Designing a nanobody against a Bacillales helix-turn-helix regulator

The target is a helix-turn-helix transcriptional regulator from Bacillales, or possibly one domain of it, and the binder is a nanobody of 115 residues.

Target sequence: MTTTDGEFLTLEEAAEQLGVSKSTLNTYIKQGLETVNISSQPQISKHTIELLKNPVECIRMQINFQEQYLRNQSPEERLSEINEKLSELQIKYNSSSFDEAFKDFNGDSMEDPYDYYLWRDLEEEKEEFDNRHY

Starting nanobody: QVQLQESGGGLVQAGGSLRLSCAASGSTSGIRFTTWYRQAPGKQREWVATMRYSGSIDYASSVEGRFTLSRDNAKNTVYLQMNSLKPEDTAVYYCNLNRRGLQYWGQGTQVTVSS

Backbone model:
Amino acid sequence: MTTTDGEFLTLEEAAEQLGVSKSTLNTYIKQGLETVNISSQPQISKHTIELLKNPVECIRMQINFQEQYLRNQSPEERLSEINEKLSELQIKYNSSSFDEAFKDFNGDSMEDPYDYYLWRDLEEEKEEFDNRHY
Amino acid sequence: QVQLQESGGGLVQAGGSLRLSCAASGSTSGIRFTTWYRQAPGKQREWVATMRYSGSIDYASSVEGRFTLSRDNAKNTVYLQMNSLKPEDTAVYYCNLNRRGLQYWGQGTQVTVSS
């Protein structure tokens, strides 16, 4: 059949060409990667896939997708994400609290104190939600 | 999309001063913390200072008292004022910006302190 399959890829085909899992591709779509419904199935243009294979364009598009996600995120969705990220950190450091996980923190001895600042910031943002007045 | 532009690096004599800038453009809502790192040739990247969303600042002990981090929210720019520079401060300085878990890096700016 001579349909438009040369112009568009199914999600499975797109994931294969990008070398990512379908789960990862669905994350991109949730974050704003454009799809076109063809015969009630979401598909992605070949042009978009070729751009994503370019490392510079892939990084630019990933940033753009995540910026749209941040812009559209509800406060309730953000709080849920904060709690999820805190759980990931608690597992990584085998600790239920920031103070316990980083009680011996010394920024001078760590090449990258990113997780320290991330966890601290997530806790502060969570407190901001708890302190709101109605 | 957030893009970072570092500037202000250069060659300076020991004891001198430089002011580095990290200007953010694009969608800058949601910035949670900004960090300066530096990397000298043949060494691992070193943390220098972090400014949190609240405006609180932490410095590495090697620069505390000599470096001052500040920001201009109207210009979406974070500044690193470096005073009393030493040859040991010679490095490429990188700005890193965290926007709700996303990291953005600048290209780096070279600081060279001659003895």
């Amino acid at each position: 059949m001579t349909t438009t399959d040369g112009e568009f890829l199914t999600l499975e085909e797109a994931a294969e060409q990008l070398g990512v899992s379908k789960s990862t591709l669905n994350t991109y779509i949730k974050q704003g990667l454009e799809t076109v419904n063809i015969s009630s199935q979401p598909q992605i243009s070949k042009h978009t896939i070729e751009l994503l294979k370019n490392p510079v364009e892939c990084i630019r598009m990933q940033i753009n997708f995540q910026e749209q996600y941040l812009r559209n995120q509800s406060p309730e969705e953000r709080l849920s994400e904060i709690n999820e990220k805190l759980s990931e950190l608690q597992i990584k450091y085998n600790s239920s609290s920031f103070d316990e996980a980083f009680k011996d923190f010394n920024g001078d001895s760590m090449e990258d104190p990113y997780d320290y600042y991330l966890w601290r910031d997530l806790e502060e943002e969570k407190e901001e939600f708890d302190n709101r007045h109605y | 999309q957030v893009q970072l532009q570092e500037s202000g690096g250069g060659l300076v004599q020991a004891g001198g001063s430089l002011r580095l800038s990290c200007a953010a453009s694009g969608s800058t809502s949601g910035i949670r913390f900004t960090t300066w790192y530096r990397q000298a040739p043949g060494k691992q990247r070193e943390w220098v200072a972090t400014m949190r969303y609240s405006g609180s600042i932490d410095y590495a002990s090697s620069v505390e008292g000599r470096f001052t981090l500040s920001r201009d929210n109207a210009k979406n720019t974070v500044y690193l004022q470096m005073n009393s520079l030493k040859p040991e401060d010679t490095a490429v300085y990188y700005c890193n910006l965290n926007r709700r878990g996303l990291q953005y890096w600048g290209q780096g700016t070279q600081v060279t302190v001659s003895s």

The site is mostly helical. Target residues Y114, Y117 and L118 form a largely hydrophobic patch, bordered by the acidic D112, D121, E124, E125 and E128 and by the basic R120. A second part of the site offers Q66, E67 and L70, along with the basic R78 and K85. Numbering runs sequentially along each chain and follows no antibody scheme. Every structure and binding outcome here is computed, and none is measured.

In the starting model, the nanobody's F33 lies on the hydrophobic patch, its W47, T50, R52 and D58 gather around target Y117, and its R32 pairs with target D121, E125 and E128. Each step makes replacements in the incumbent, the best design so far, and is judged against it.

1. The L102R form of the binder is predicted to grip the target less tightly. L102, in CDR3, rests against target Q66, whereas the arginine variant cannot be placed reliably on the target. A long, charged side chain may be a poor substitute for that compact nonpolar contact. The starting design remains the incumbent.

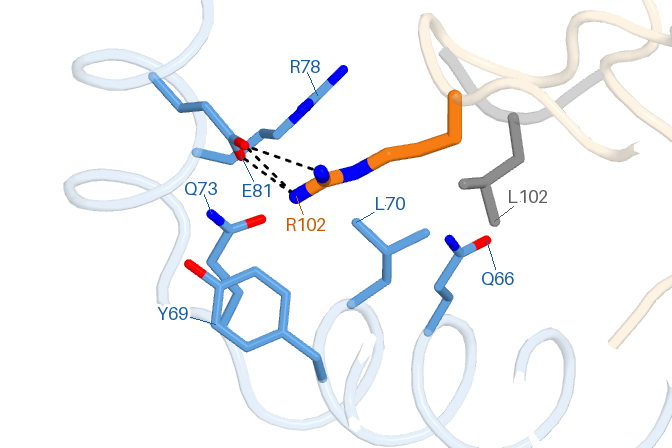
L102R near target Q66, L70 and R78, with the old side chain in gray, the new one in orange and target residues in blue. These views use one predicted model apiece and draw its polar contacts as dashes; a bond that most other predictions lack is treated as absent in the text.

2. R100Y/G101N/Q103E is likely a setback. In the incumbent's CDR3, R100 lies against target L70 and R78, hydrogen bonds to Q73 and forms a salt bridge with E125. The binder's G101 backbone and Q103 both engage target Y114. The variant has no dependable binding mode, so we cannot tell which replacement is responsible, and none is kept.

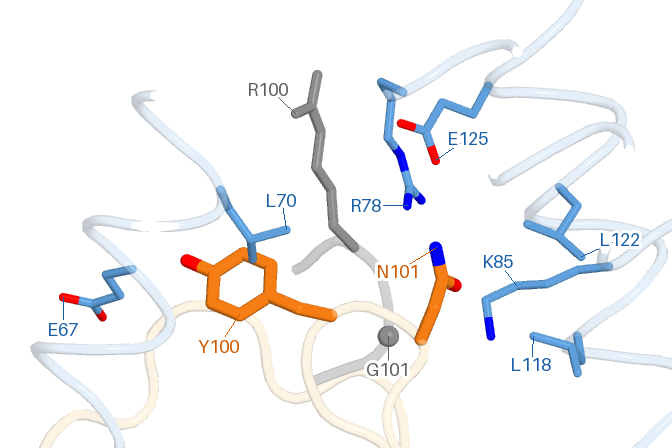
R100Y and G101N, with target L70, R78, K85 and E125.

3. The R32N/D58I change seems to hurt predicted binding. Asparagine cannot reproduce the salt bridges from R32 in CDR1 to the target's acidic cluster. In CDR2, isoleucine can make neither D58's hydrogen bond to target Y117 nor its salt bridge to R120. Lost charge pairing is a plausible cause, although the variant's placement is uncertain and the two effects cannot be separated. The incumbent stays.

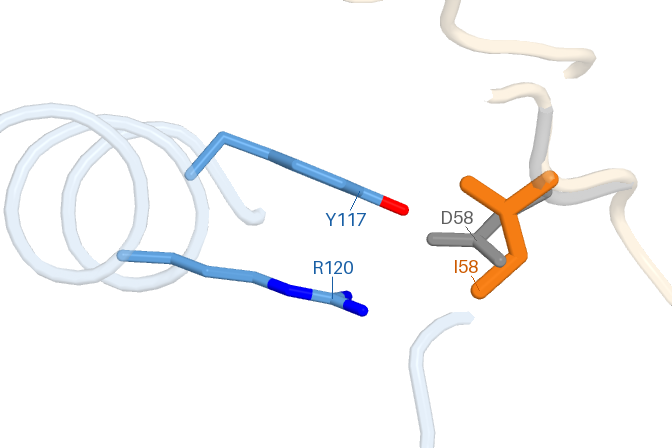
D58I beside target Y117 and R120, with the variant overlaid on the earlier pose.

4. All told, the T50Y/R100E/G101K variant is expected to bind more weakly. It puts a large ring where the small T50 of CDR2 meets target Y117, reverses the charge that pairs with target E125, and adds a long side chain to the glycine whose backbone bonds to target Y114. Any of these could disturb the fit. No convincing complex emerges to distinguish them, and all are dropped.

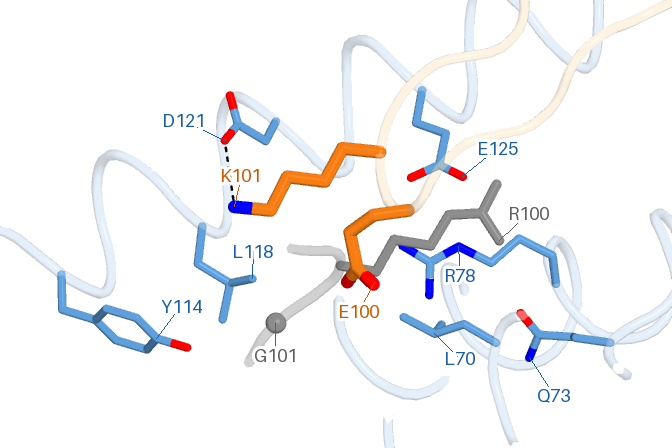
R100E and G101K among target L70, R78, Y114 and E125.

5. For R100Y/G101S/Q103R, the prediction is enhanced binding. In CDR3, Y100 keeps the packing against target L70 and gives up the links to Q73 and E125, but it also takes a positive charge away from target R78. S101 trades the backbone bond to target Y114 for a hydrogen bond to R78 and contact with K85. R103 still lies against target Y114 and adds a salt bridge to D112. Elsewhere, the binder's S27 loses its hydrogen bond to target E67, and its R99 eases away from L70. Since step 2 also has Y100, the difference between those variants lies at positions 101 and 103, perhaps because arginine complements target D112 where glutamate would repel it. This variant becomes the incumbent.

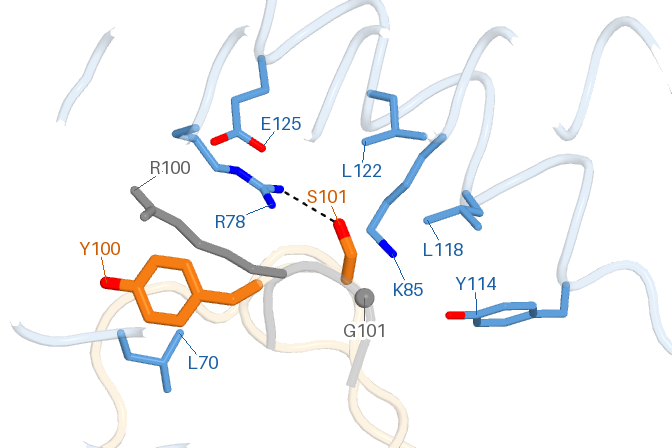
R100Y and G101S, with target L70, R78, K85 and Y114.

6. In the S101K variant, the modelled association with the target is far weaker than in the incumbent. This CDR3 serine sits against target R78 and K85, so a lysine would bring bulk and positive charge to an already basic spot. That is an inference, as the variant finds no reliable placement, but it agrees with the poor result for the K101 variant in step 4. S101 stays.

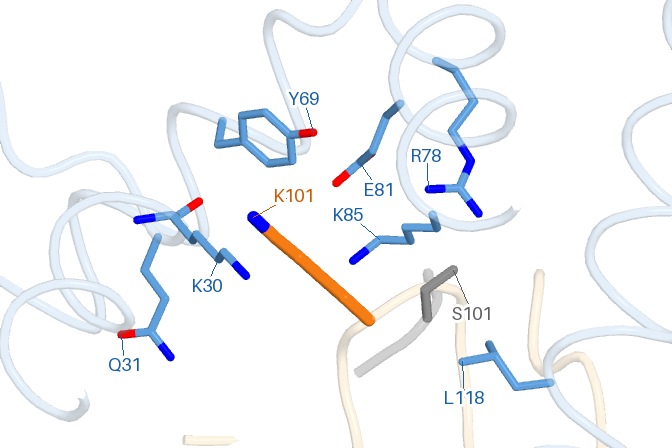
S101K overlaid on the earlier pose, near target R78, E81 and K85.

7. The T50V/D58W form is predicted to hold the target far less tightly. Both CDR2 residues contact target Y117 in the incumbent. Valine keeps threonine's shape but lacks its hydroxyl, while tryptophan puts a bulky ring in place of the carboxylate that hydrogen bonds to the tyrosine. Crowding or lost polarity could be responsible, though there is no trustworthy complex to inspect. Neither replacement is retained.

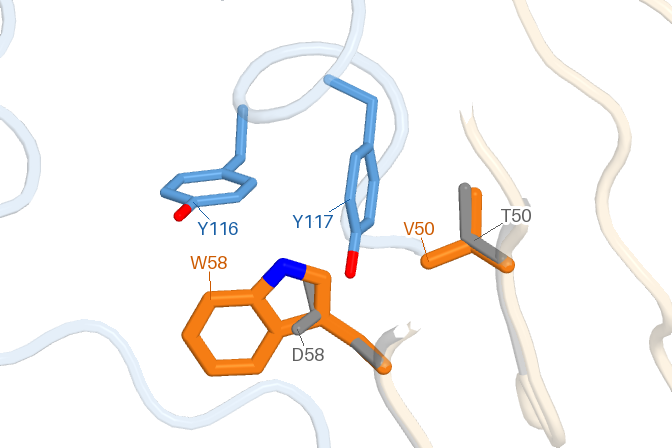
T50V and D58W overlaid on the earlier pose, with target Y116 and Y117.

8. Y100L is likely a wash. The CDR3 tyrosine packs against target L70, whereas leucine only grazes L70 and R78. The aromatic ring therefore appears dispensable, and an uncharged side chain of moderate size may be enough here. With nothing gained, the incumbent keeps Y100.

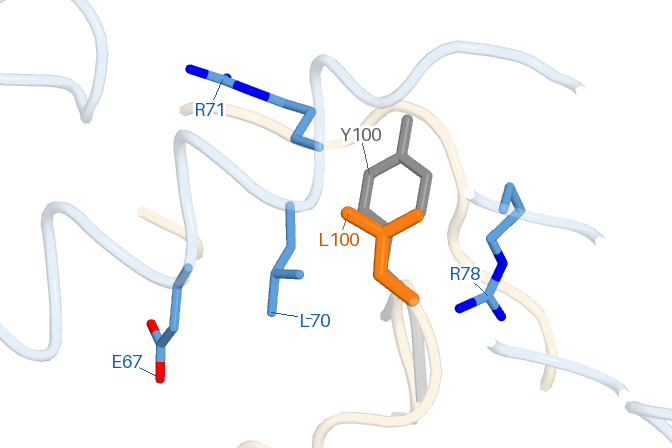
Y100L beside target E67, L70, R71 and R78.

9. The F33E/R99K change seems to hurt badly, leaving no well-defined complex in the prediction. F33 in CDR1 nestles against target Y114, Y117, L118 and D121, while R99 in CDR3 only brushes L70. Putting a carboxylate on a hydrophobic patch next to an aspartate looks much harsher than exchanging two basic residues, but neither replacement is tested alone. Both are discarded.

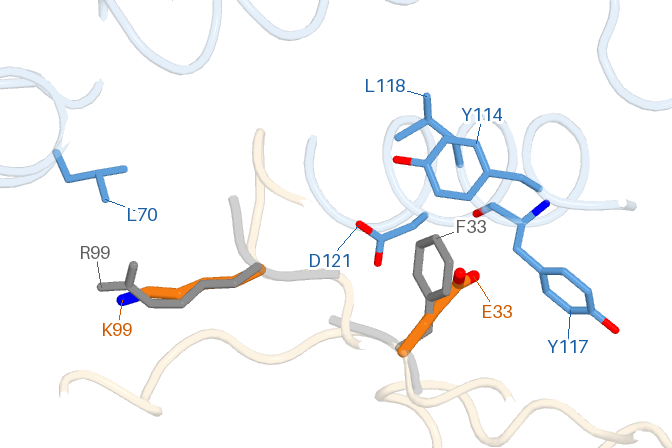
F33E and R99K overlaid on the earlier pose, with target L70, Y114, Y117, L118 and D121.

10. Overall, the Y100R/R103D variant is computed to bind far more weakly. Its position on the target is unresolved, but the incumbent's CDR3 suggests two unfavorable charge pairs. D103 would face target D112, formerly a salt-bridge partner, and R100 would return a positive charge to the neighborhood of target R78. The incumbent is unchanged.

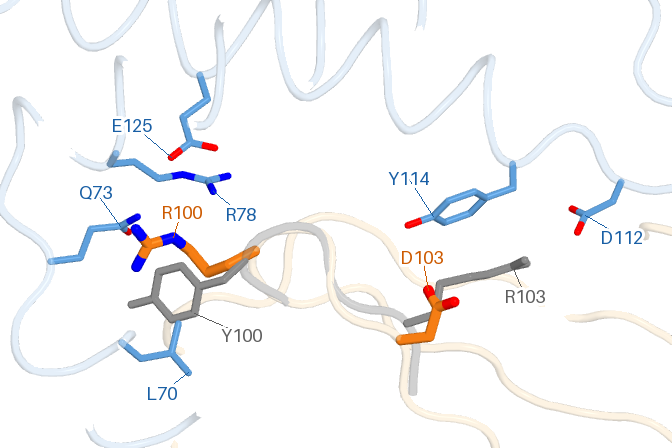
Y100R and R103D overlaid on the earlier pose, with target L70, R78, D112 and Y114.

11. For N98V/Y100R/R103Q, the predicted call is reduced binding. The nanobody shifts on the target, bringing its L102 against target L70. In CDR3, V98 loses the asparagine's hydrogen bond to target Y114, and Q103 keeps contact with that ring but has no salt bridge to D112. R100 makes a backbone hydrogen bond with target R78, at the price of bringing like charges together. The lost polar interactions and the repulsion probably outweigh the new contacts, and the variant is set aside.

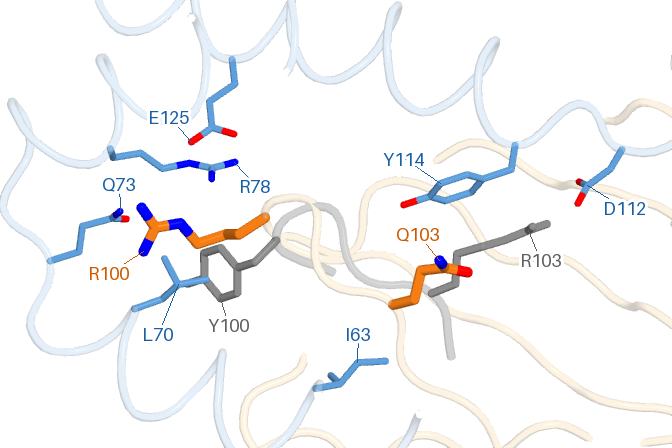
Y100R and R103Q, with target L70, R78, D112 and Y114.

12. With T50N/Y104F, the expected hold on the target is much weaker than the incumbent's. Asparagine puts a more polar group where T50 in CDR2 packs against target Y117. Phenylalanine removes the hydroxyl from Y104 in CDR3, which scarcely reaches target Q66. The variant cannot be positioned with confidence, and these modest contacts do not readily explain so large a loss. Neither replacement goes forward.

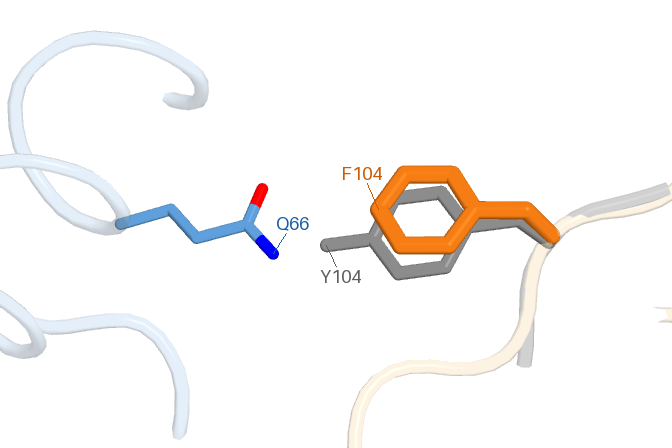
Y104F overlaid on the earlier pose, beside target Q66.

13. The S54N/I57T form is predicted to grip the target more tightly. Neither CDR2 position makes a persistent contact with the target, before or after, but the neighboring binder residue Y53 gains a hydrogen bond to target E124. The benefit may be indirect, through the shape of the loop, and cannot be assigned to either replacement alone. Both pass into the new incumbent.

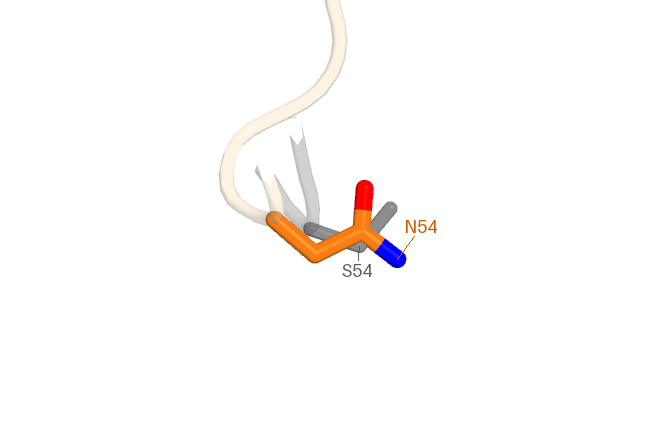
S54N, with the old binder overlaid on the new pose and no target residue close enough to draw.

14. N98R/L102Q is likely a major setback. In CDR3, N98 hydrogen bonds to target Y114, while L102 makes only glancing contact with E67 and Y114. No reliable complex is found for the variant. Arginine may be too long to preserve the bond, which valine also loses in step 11, but replacing L102 alone is unfavorable in step 1, so either position could contribute. The incumbent stands.

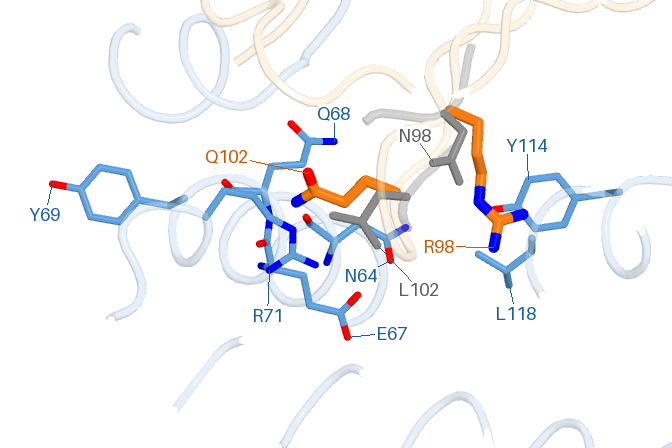
N98R and L102Q overlaid on the earlier pose, near target E67, Y114 and L118.

15. The T50R change seems to hurt predicted binding severely. Threonine fits against target Y117, whereas the arginine variant settles into no clear binding mode. Crowding and repulsion from target R120 are both possible. Variants carrying tyrosine, valine or asparagine here also fare poorly, albeit alongside other replacements, which suggests that this CDR2 position suits threonine's particular mix of shape and polarity. T50 stays.

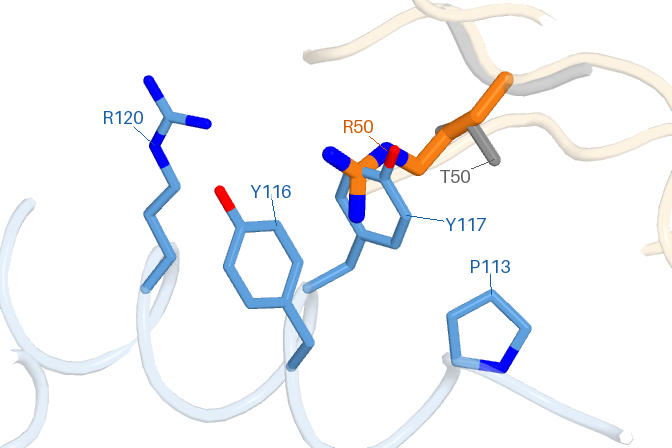
T50R overlaid on the earlier pose, with target P113, Y116, Y117 and R120.

16. All told, the R52L variant is predicted to bind more strongly. R52 in CDR2 forms a salt bridge with target E124, but also holds its charge close to target R120. Leucine keeps the packing against target Y117 and R120 without that repulsion, which apparently matters more than the lost salt bridge. Elsewhere, the binder's Y53 loses its hydrogen bond to target E124, its S27 regains the one to E67, and its R32 picks up packing and a salt bridge with E125. The replacement is kept.

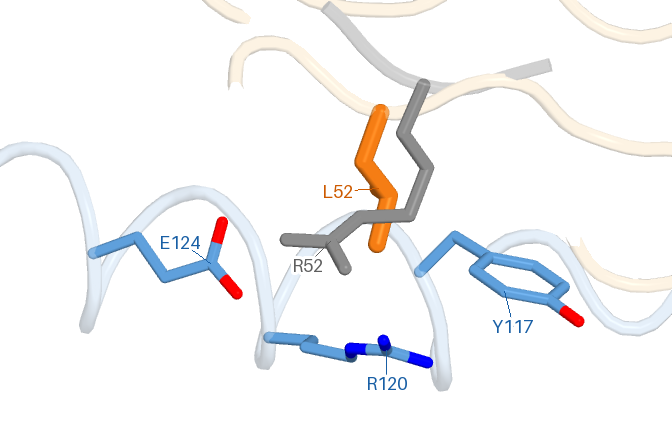
R52L beside target Y117, R120 and E124.

The best design overall is the one from step 16, which carries R52L/S54N/I57T/R100Y/G101S/Q103R. It is predicted to bind far better than the starting nanobody, and its interface is modelled with confidence.

Final nanobody: QVQLQESGGGLVQAGGSLRLSCAASGSTSGIRFTTWYRQAPGKQREWVATMLYNGSTDYASSVEGRFTLSRDNAKNTVYLQMNSLKPEDTAVYYCNLNRYSLRYWGQGTQVTVSS

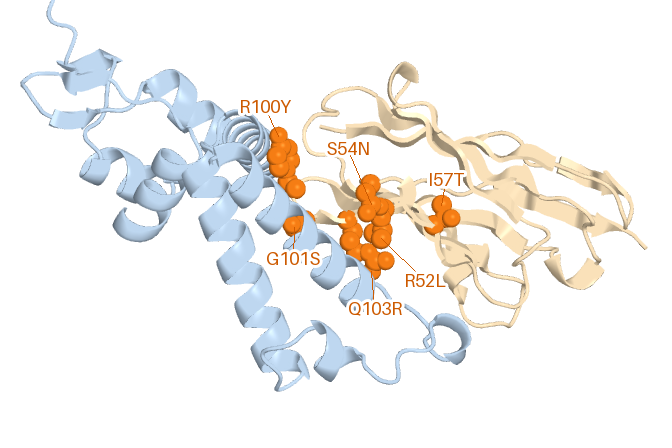
The whole final complex, with the target in pale blue, the binder in pale orange and the side chains that differ from the start as orange spheres.

The predictions favor a binder built around target Y114 and Y117. The binder's F33 spans both rings, its W47, T50, L52 and D58 surround Y117, and its N98 and R103 engage Y114. Threonine is preferred at position 50, and leucine does better than arginine at 52. Around this core, the favored design matches charges, pairing binder R32 with target D121, E125 and E128, D58 with R120, R99 with E67, and R103 with D112. Framework residues Y37 and S61 add hydrogen bonds to target D112 and D108, although neither is varied here.

Near target L70, R78 and K85, the models favor uncharged binder residues: tyrosine or leucine at 100, and a small polar serine at 101. The binder's N54 and T57 are favored as a pair despite making no lasting contact. What the predictions discourage is positive charge at binder positions 50, 52 and 101. Less certainly, because the evidence comes from combined replacements, they also discourage arginine at 100, acidic residues at 33 or 103, and the loss of the polar contacts made by R32, D58 and N98. Even the lightly engaged L102 of the binder seems best left nonpolar.